# Tuning a minibinder against SdhE

The target, the FAD assembly factor SdhE from Pseudovibrio: MMDQSAQREDQNKNNAMDNRRKRIIFRCHHRGMKEMDIMLGGYVEKHIAQMDDGELDELEVFLQHHDQDLFSWFIGTKPVPDEANTELFQKILNYYKDKTET

The starting design, a 74-residue minibinder: SPEEEIEAEIKYLIVKLIMLIRRGIQNGLVSPRLRELARRVSEEMSNPSDGYTASYRRRLERLLEELEEVVAEQ

Predicted complex (target, then binder):
Amino acid sequence: MMDQSAQREDQNKNNAMDNRRKRIIFRCHHRGMKEMDIMLGGYVEKHIAQMDDGELDELEVFLQHHDQDLFSWFIGTKPVPDEANTELFQKILNYYKDKTET
Amino acid sequence: SPEEEIEAEIKYLIVKLIMLIRRGIQNGLVSPRLRELARRVSEEMSNPSDGYTASYRRRLERLLEELEEVVAEQ
């Protein structure tokens, strides 16, 4: 049984990877809170091409947080709960510390 | 283009304002002045603006100058 399903899955997987990154970029730029659009959008534009599937999984979970919560954690007015204090959160924070430190 | 340049400058100013407020908070200085500046920054972000304009850049630059002064006093 020559597997046209396998070929379609490979095409769909390839399309899903492209579409996945495109959707994430769009979501980051269209959150509705300007600060988060800029910080998350800027980060993903710079880094998303180099992120592996596990990092994309973590990013998608992270993006489900409400913008007011994300902002309060980034600006430091509220403590970061354990479930949000991920390696990704720290990478984004460090990226912007380095970018603005001079 | 000049429009892209202004947009990039405004985005940088916004991030710099956020990170400088964070620096002030993390240094344990949550003065009334820092709180007021943080509120004004938040207000500028919530305002439905017409886009990335020179007027918007100027307002953010003024906020940054004030914020730098407050943080430098630390």

The site on SdhE was mostly helical, spanning K34, E35, I38 and M39, the stretch from F71 to the G76–T77 loop, and L93, Y96, K97 and T100. The binder met it mainly through helix 1. All structures and binding effects here came from computation, not measurement.

## Step 1: M19I + R22V

In binder helix 1, M19 rested on target Y96 and K97. Nearby R22 hydrogen-bonded to the backbone of target W73 and F74 and lay against I75 and L93. The predicted verdict on M19I + R22V: severely detrimental. No reliable binding pose emerged. Valine cannot reproduce arginine's side-chain hydrogen bonds, though either mutation could have contributed.

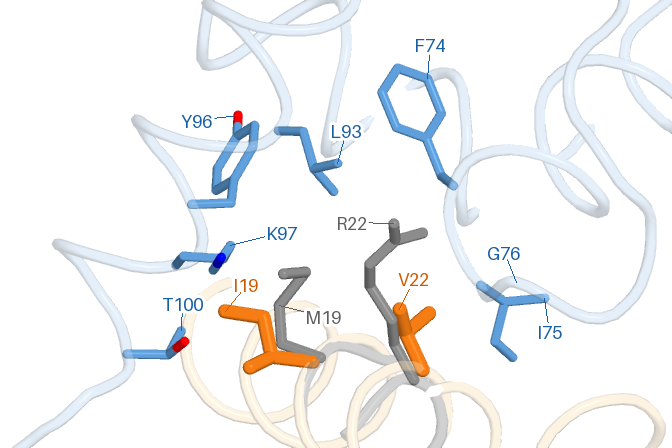
M19I + R22V laid onto the earlier pose near target F74 and Y96, with old side chains gray, new ones orange and target residues blue. These views use one predicted model apiece and draw its polar contacts as dashes; some don't hold up in repeat predictions, and the text doesn't count them.

## Step 2: K16M + R22Q

Binder R22 became glutamine, and K16, which touched target T100, became methionine. The short version: much worse predicted binding. M16 still reached T100, but Q22 only grazed the target, suggesting that glutamine was too short to make the same backbone hydrogen bonds.

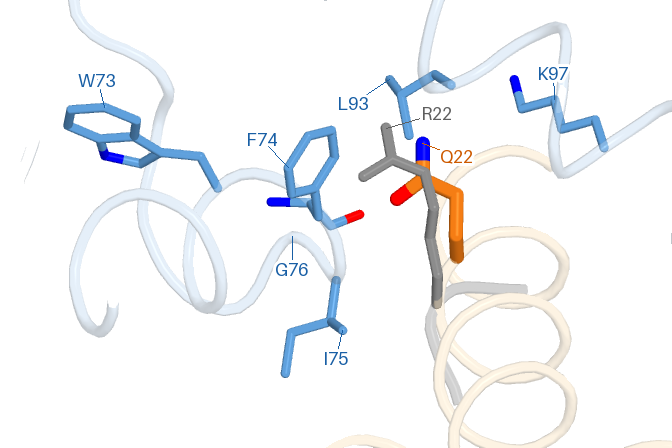
R22Q beside target W73, F74 and I75.

## Step 3: Y12E + I25L

In helix 1, Y12 leaned on target T100 and I25 on target G76. Introducing Y12E + I25L gave tighter predicted binding, making this the best design so far. E12 had no stable contact, and L25 settled on target T77. Binder M19, M45 and Y52 picked up target T100, F71 and K34, respectively. Leucine may have suited the loop better, but neither mutation was tested alone.

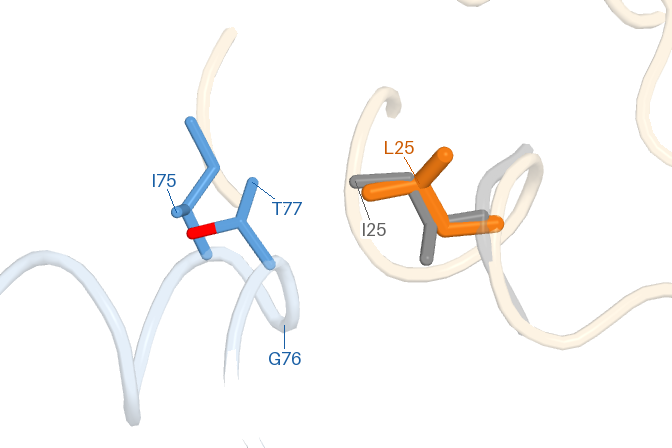
I25L beside target G76 and T77.

## Step 4: M19T + Y52F

Binder M19 now touched target Y96, K97 and T100, while Y52, in a binder loop, touched target K34. With M19T + Y52F, predicted binding fell far below the best design so far. F52 kept K34 and added target I38, but T19 hardly reached its partners. A small, polar threonine probably covered that patch poorly.

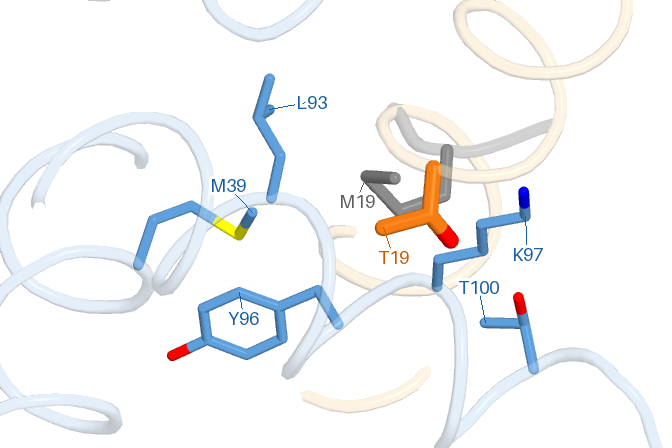
M19T facing target Y96, K97 and T100.

## Step 5: L25E + Y56F

Binder L25 sat on target T77, and Y56 in helix 3 hydrogen-bonded to target K34. With L25E + Y56F, the modelled grip loosened sharply. E25 stayed on T77, while F56, lacking the hydroxyl, lost its contact. Either that loss or the cost of partly burying a charge could have been responsible.

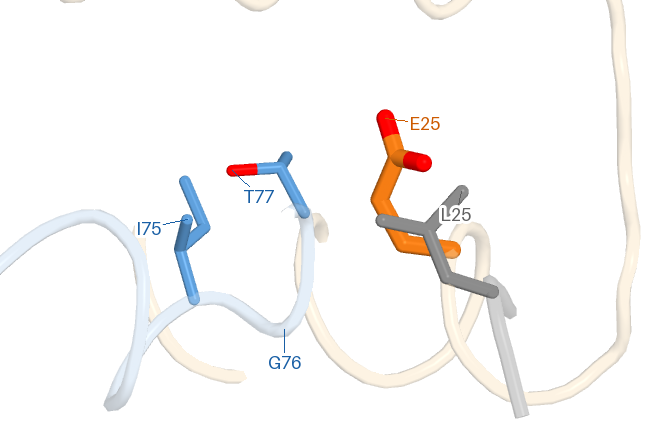
L25E beside target G76 and T77.

## Step 6: R22Y + L25Y + Y52P

Binder R22 held the target backbone, L25 touched target T77, and Y52 touched target K34. Together, these replacements were predicted to impair binding badly. Both new tyrosines lay against the target, but the hydrogen bonds from position 22 vanished, and P52 lost K34. Aromatic bulk apparently could not compensate.

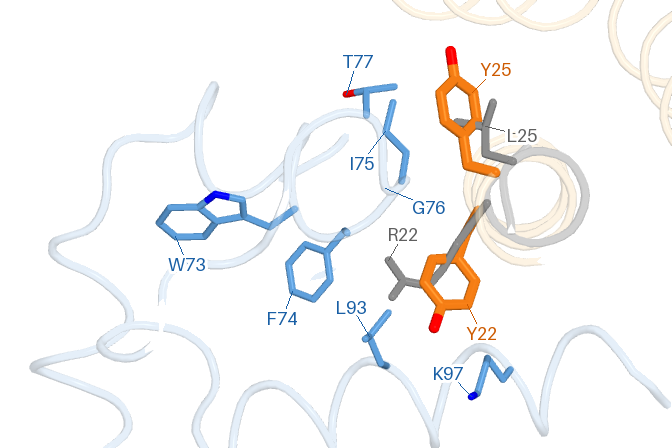
R22Y + L25Y near target I75, T77 and L93.

## Step 7: K16Q + R22K

Binder K16, on target T100, became glutamine, and the backbone-bonding R22 became lysine. The computed verdict: strongly detrimental. Q16 only brushed T100, and K22 kept target I75 without the hydrogen bonds. Positive charge alone seemed insufficient, perhaps because arginine's flat guanidinium group can bridge neighboring carbonyls more readily.

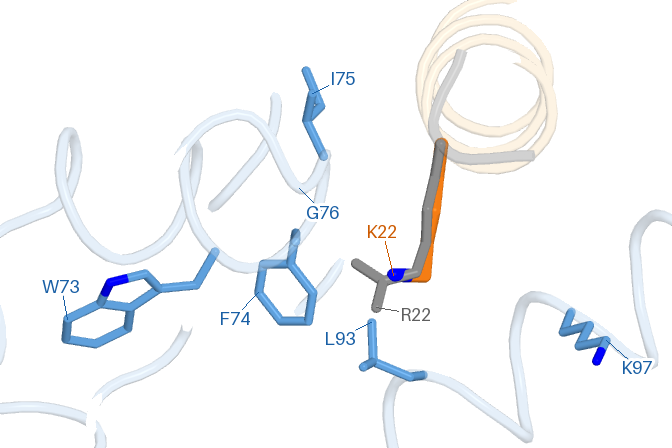
R22K beside target W73, F74 and I75.

## Step 8: M19I + G24S

Binder M19 covered target Y96, K97 and T100, whereas G24, also in helix 1, had no lasting target contact. In short, M19I + G24S gave far weaker predicted binding. I19 kept the same partners and S24 gained none. Binder I14 and Y56 lost interactions with target K34, but the contacts did not clearly explain so large a drop.

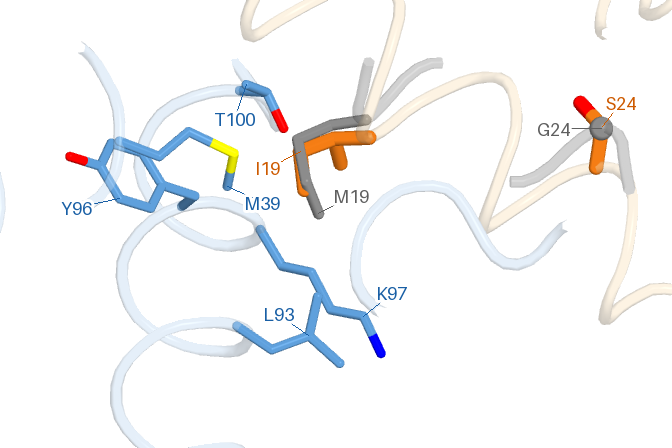
M19I + G24S with target Y96, K97 and T100.

## Step 9: K11R + Y52F

K11 in helix 1 lay on target I38, and binder Y52 on target K34. With K11R + Y52F, predicted binding stood alongside the best design so far, and neither was kept. Both contacts survived. This tolerance of F52 pointed to M19T as the likelier problem in step 4.

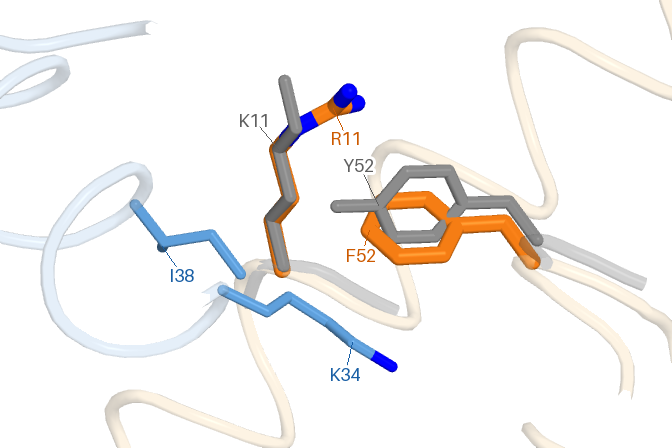
K11R + Y52F beside target K34 and I38.

## Step 10: I14V + L25I

In helix 1, I14 touched target K34 and I38, and L25 touched target T77. With I14V + L25I, the computed hold loosened. V14 traded K34 for target E35, I25 added target G76, and binder Y56 lost its hydrogen bond. The smaller valine may have filled its space less well, though its effect was not isolated.

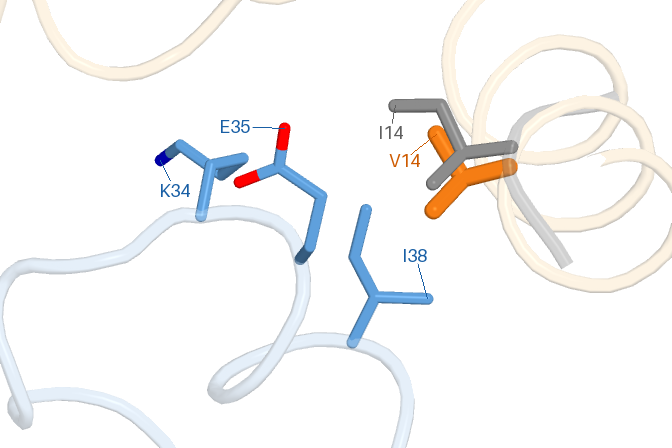
I14V beside target K34, E35 and I38.

## Step 11: M19I + L25I + E65R

Binder M19 occupied the target's Y96 patch and L25 met target T77, while E65 in helix 3 had no stable partner. These mutations greatly impaired predicted binding. Both isoleucines retained the old contacts, R65 stayed free, and binder R23 even gained a salt bridge to target E101. Binder M45 lost target F71 and Y56 its hydrogen bond, but the cause remained unclear.

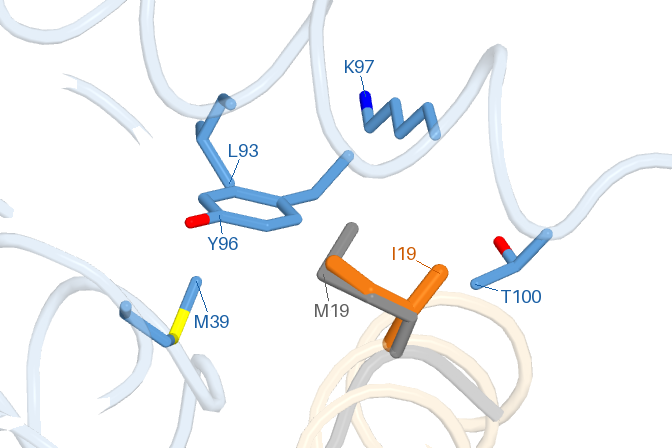
M19I facing target Y96, K97 and T100.

## Step 12: G24S + V30S

Neither binder G24 nor loop residue V30 had a steady target contact. When introduced, G24S + V30S weakened predicted binding. The serines also stayed off the target, yet binder M45 and Y56 lost the same interactions as in step 11. Any effect was probably indirect, through the binder's own shape.

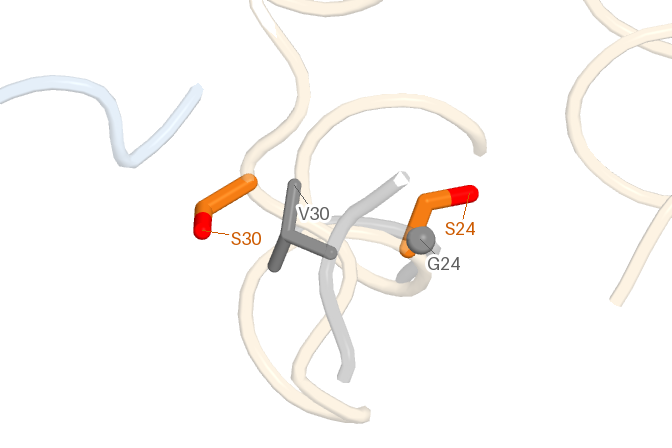
G24S + V30S, with no target residue close enough to draw.

## Step 13: M19I + I21T + S42V

Binder M19 touched target Y96, K97 and T100, and I21 touched target I75. S42 in helix 2 only skimmed target E35, F71 and I75. The predicted verdict: beneficial, and all three mutations joined the best design so far.

V42 nestled against F71, T21 kept I75, and I19 kept Y96 and K97. Binder I18 added target F74, and R22 gained a backbone-to-backbone hydrogen bond with I75. A nonpolar valine against an aromatic ring is a plausible explanation, but the credit could not be divided, and M19I had previously appeared only in much poorer designs.

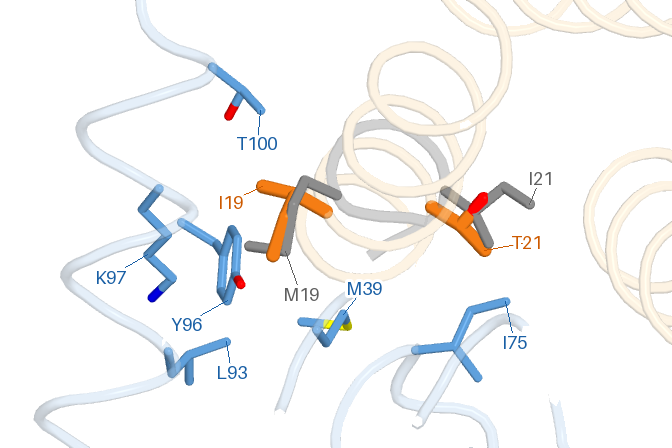
M19I + I21T near target I75, Y96 and K97.

## Step 14: V42I + Y56E

Binder V42 rested on target F71, and Y56 now simply leaned on target K34. The short version for V42I + Y56E: about the same predicted binding, so neither was carried forward. I42 kept F71, and E56 formed a salt bridge with K34. Such bridges often yield little, since both charges must give up some water.

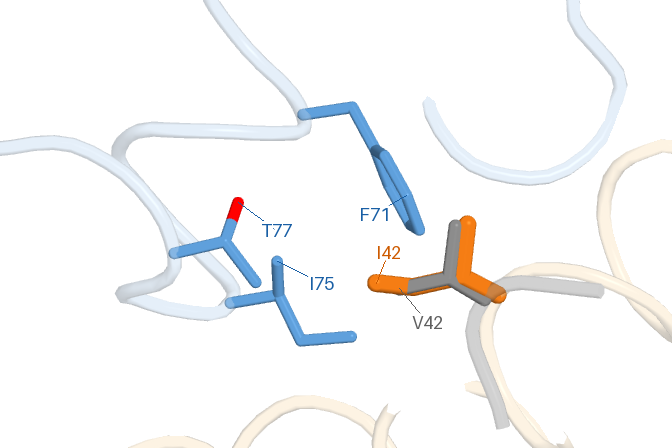
V42I beside target F71 and I75.

## Step 15: I19Q + R22V + N47S

Binder I19 touched target Y96 and K97, R22 bonded to the target backbone, and loop residue N47 grazed target K34. With these replaced, expected binding ranked far below the best design so far. No convincing complex formed, echoing step 1 and again casting suspicion on R22V.

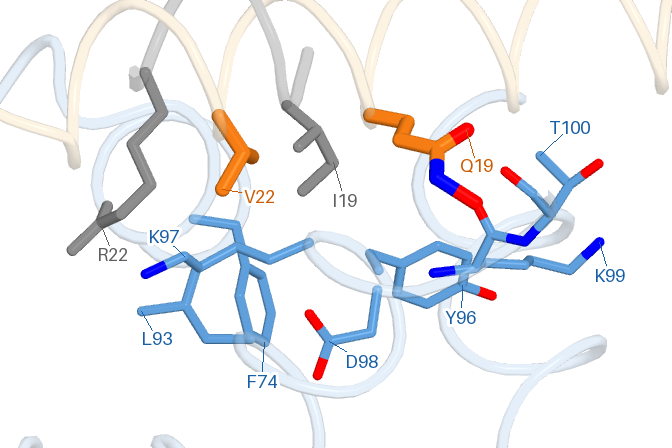
I19Q + R22V near target F74, Y96 and K97.

## Step 16: I18F + I19K

I18 in helix 1 sat among target E35, M39, F71, F74 and I75, with I19 next door on Y96 and K97. With I18F + I19K, the predicted hold weakened drastically, leaving no dependable pose. Phenylalanine may have crowded the pocket, or lysine may have been repelled by K97.

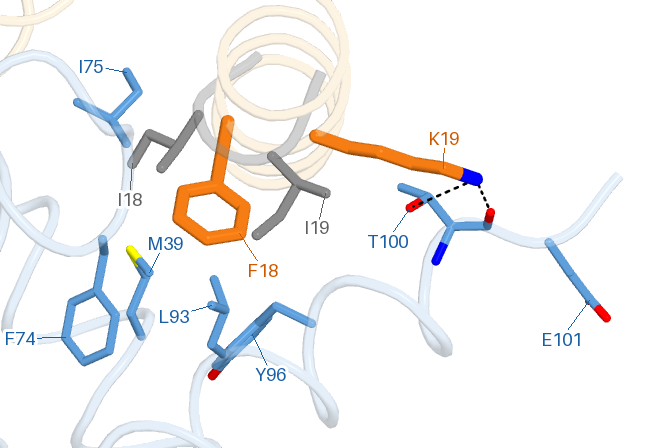
I18F + I19K near target M39, F74 and Y96.

## Step 17: I19W + V41M + V42M

Binder I19 lay on target Y96 and K97. In helix 2, V41 brushed target I75 and V42 met target F71. The three mutations severely impaired modelled binding, and the binder's placement became uncertain. Every new side chain was larger, so overcrowding was a reasonable guess.

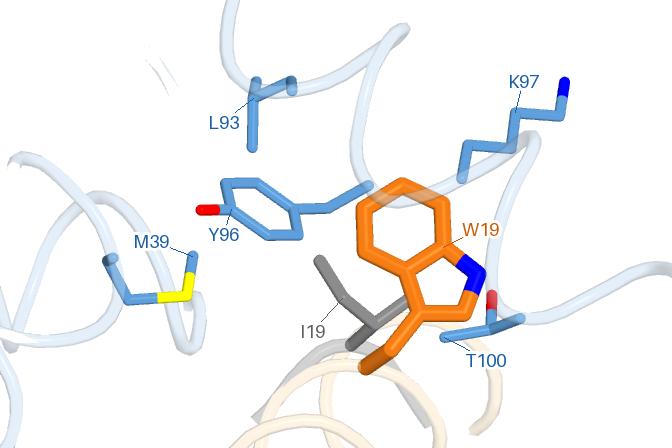
I19W near target L93, Y96 and K97.

## Step 18: R40E + S46T + D50G

Binder R40 and S46 in helix 2, and D50 in a loop, had no consistent target contacts. Introducing these mutations left predicted binding steady, and none was kept. T46 reached target F71 and binder V15 reached target M39, but extra contacts brought no clear gain.

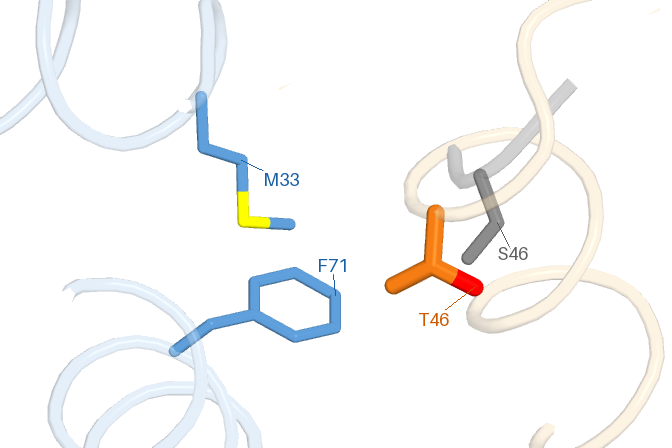
S46T beside target M33 and F71.

## Step 19: R23E + D50G

Binder R23 in helix 1, like D50, lacked a stable target partner. With R23E + D50G, predicted binding ranked level with the best design so far, which stayed in place. Neither new residue engaged SdhE, probably explaining the indifference.

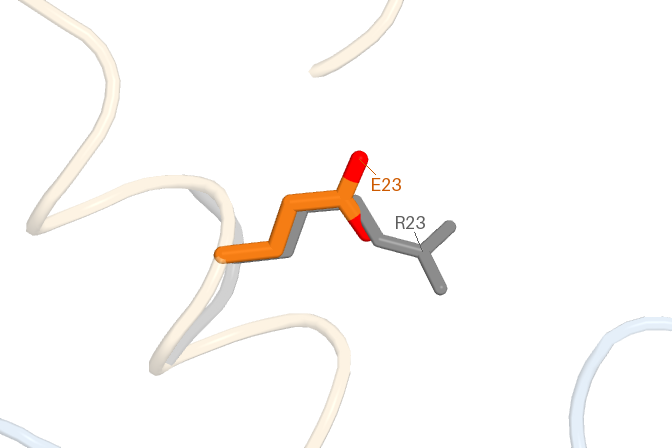
R23E, with no target residue close enough to draw.

## What SdhE wants from a binder

The overall best design came from step 13 and carried Y12E + M19I + I21T + I25L + S42V. Its predicted binding was far better than the start's, with a confidently modelled interface.

The final sequence: SPEEEIEAEIKELIVKLIILTRRGLQNGLVSPRLRELARRVVEEMSNPSDGYTASYRRRLERLLEELEEVVAEQ

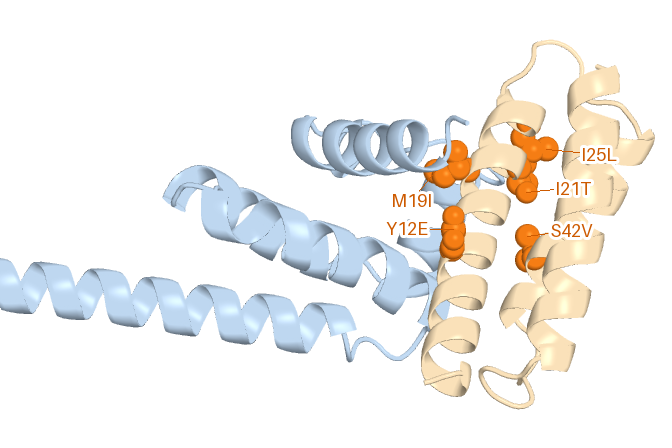
The final complex, with SdhE pale blue, the binder pale orange and side chains changed from the start as orange spheres.

Above all, the predictions favor arginine at binder position 22, bonding to the backbone of target W73 and F74. Every variant replacing it fared far worse, although each carried other mutations too. Around it, they favor medium-sized hydrophobic side chains: I18 among target M39, F71, F74 and I75, leucine at 25 on target T77, and valine or isoleucine at 42 on target F71. Position 19, on target Y96 and K97, suited methionine, or isoleucine when accompanied by T21 and V42.

Near target K34 and I38, the predictions favor keeping binder I14, while positions 11, 52 and 56 allowed some variation. Judging from combined mutations, they argue against bulky aromatics at 18 or 19, polar or charged residues at 19, glutamate at 25, and serine at 24, even though that position made no steady contact with the target.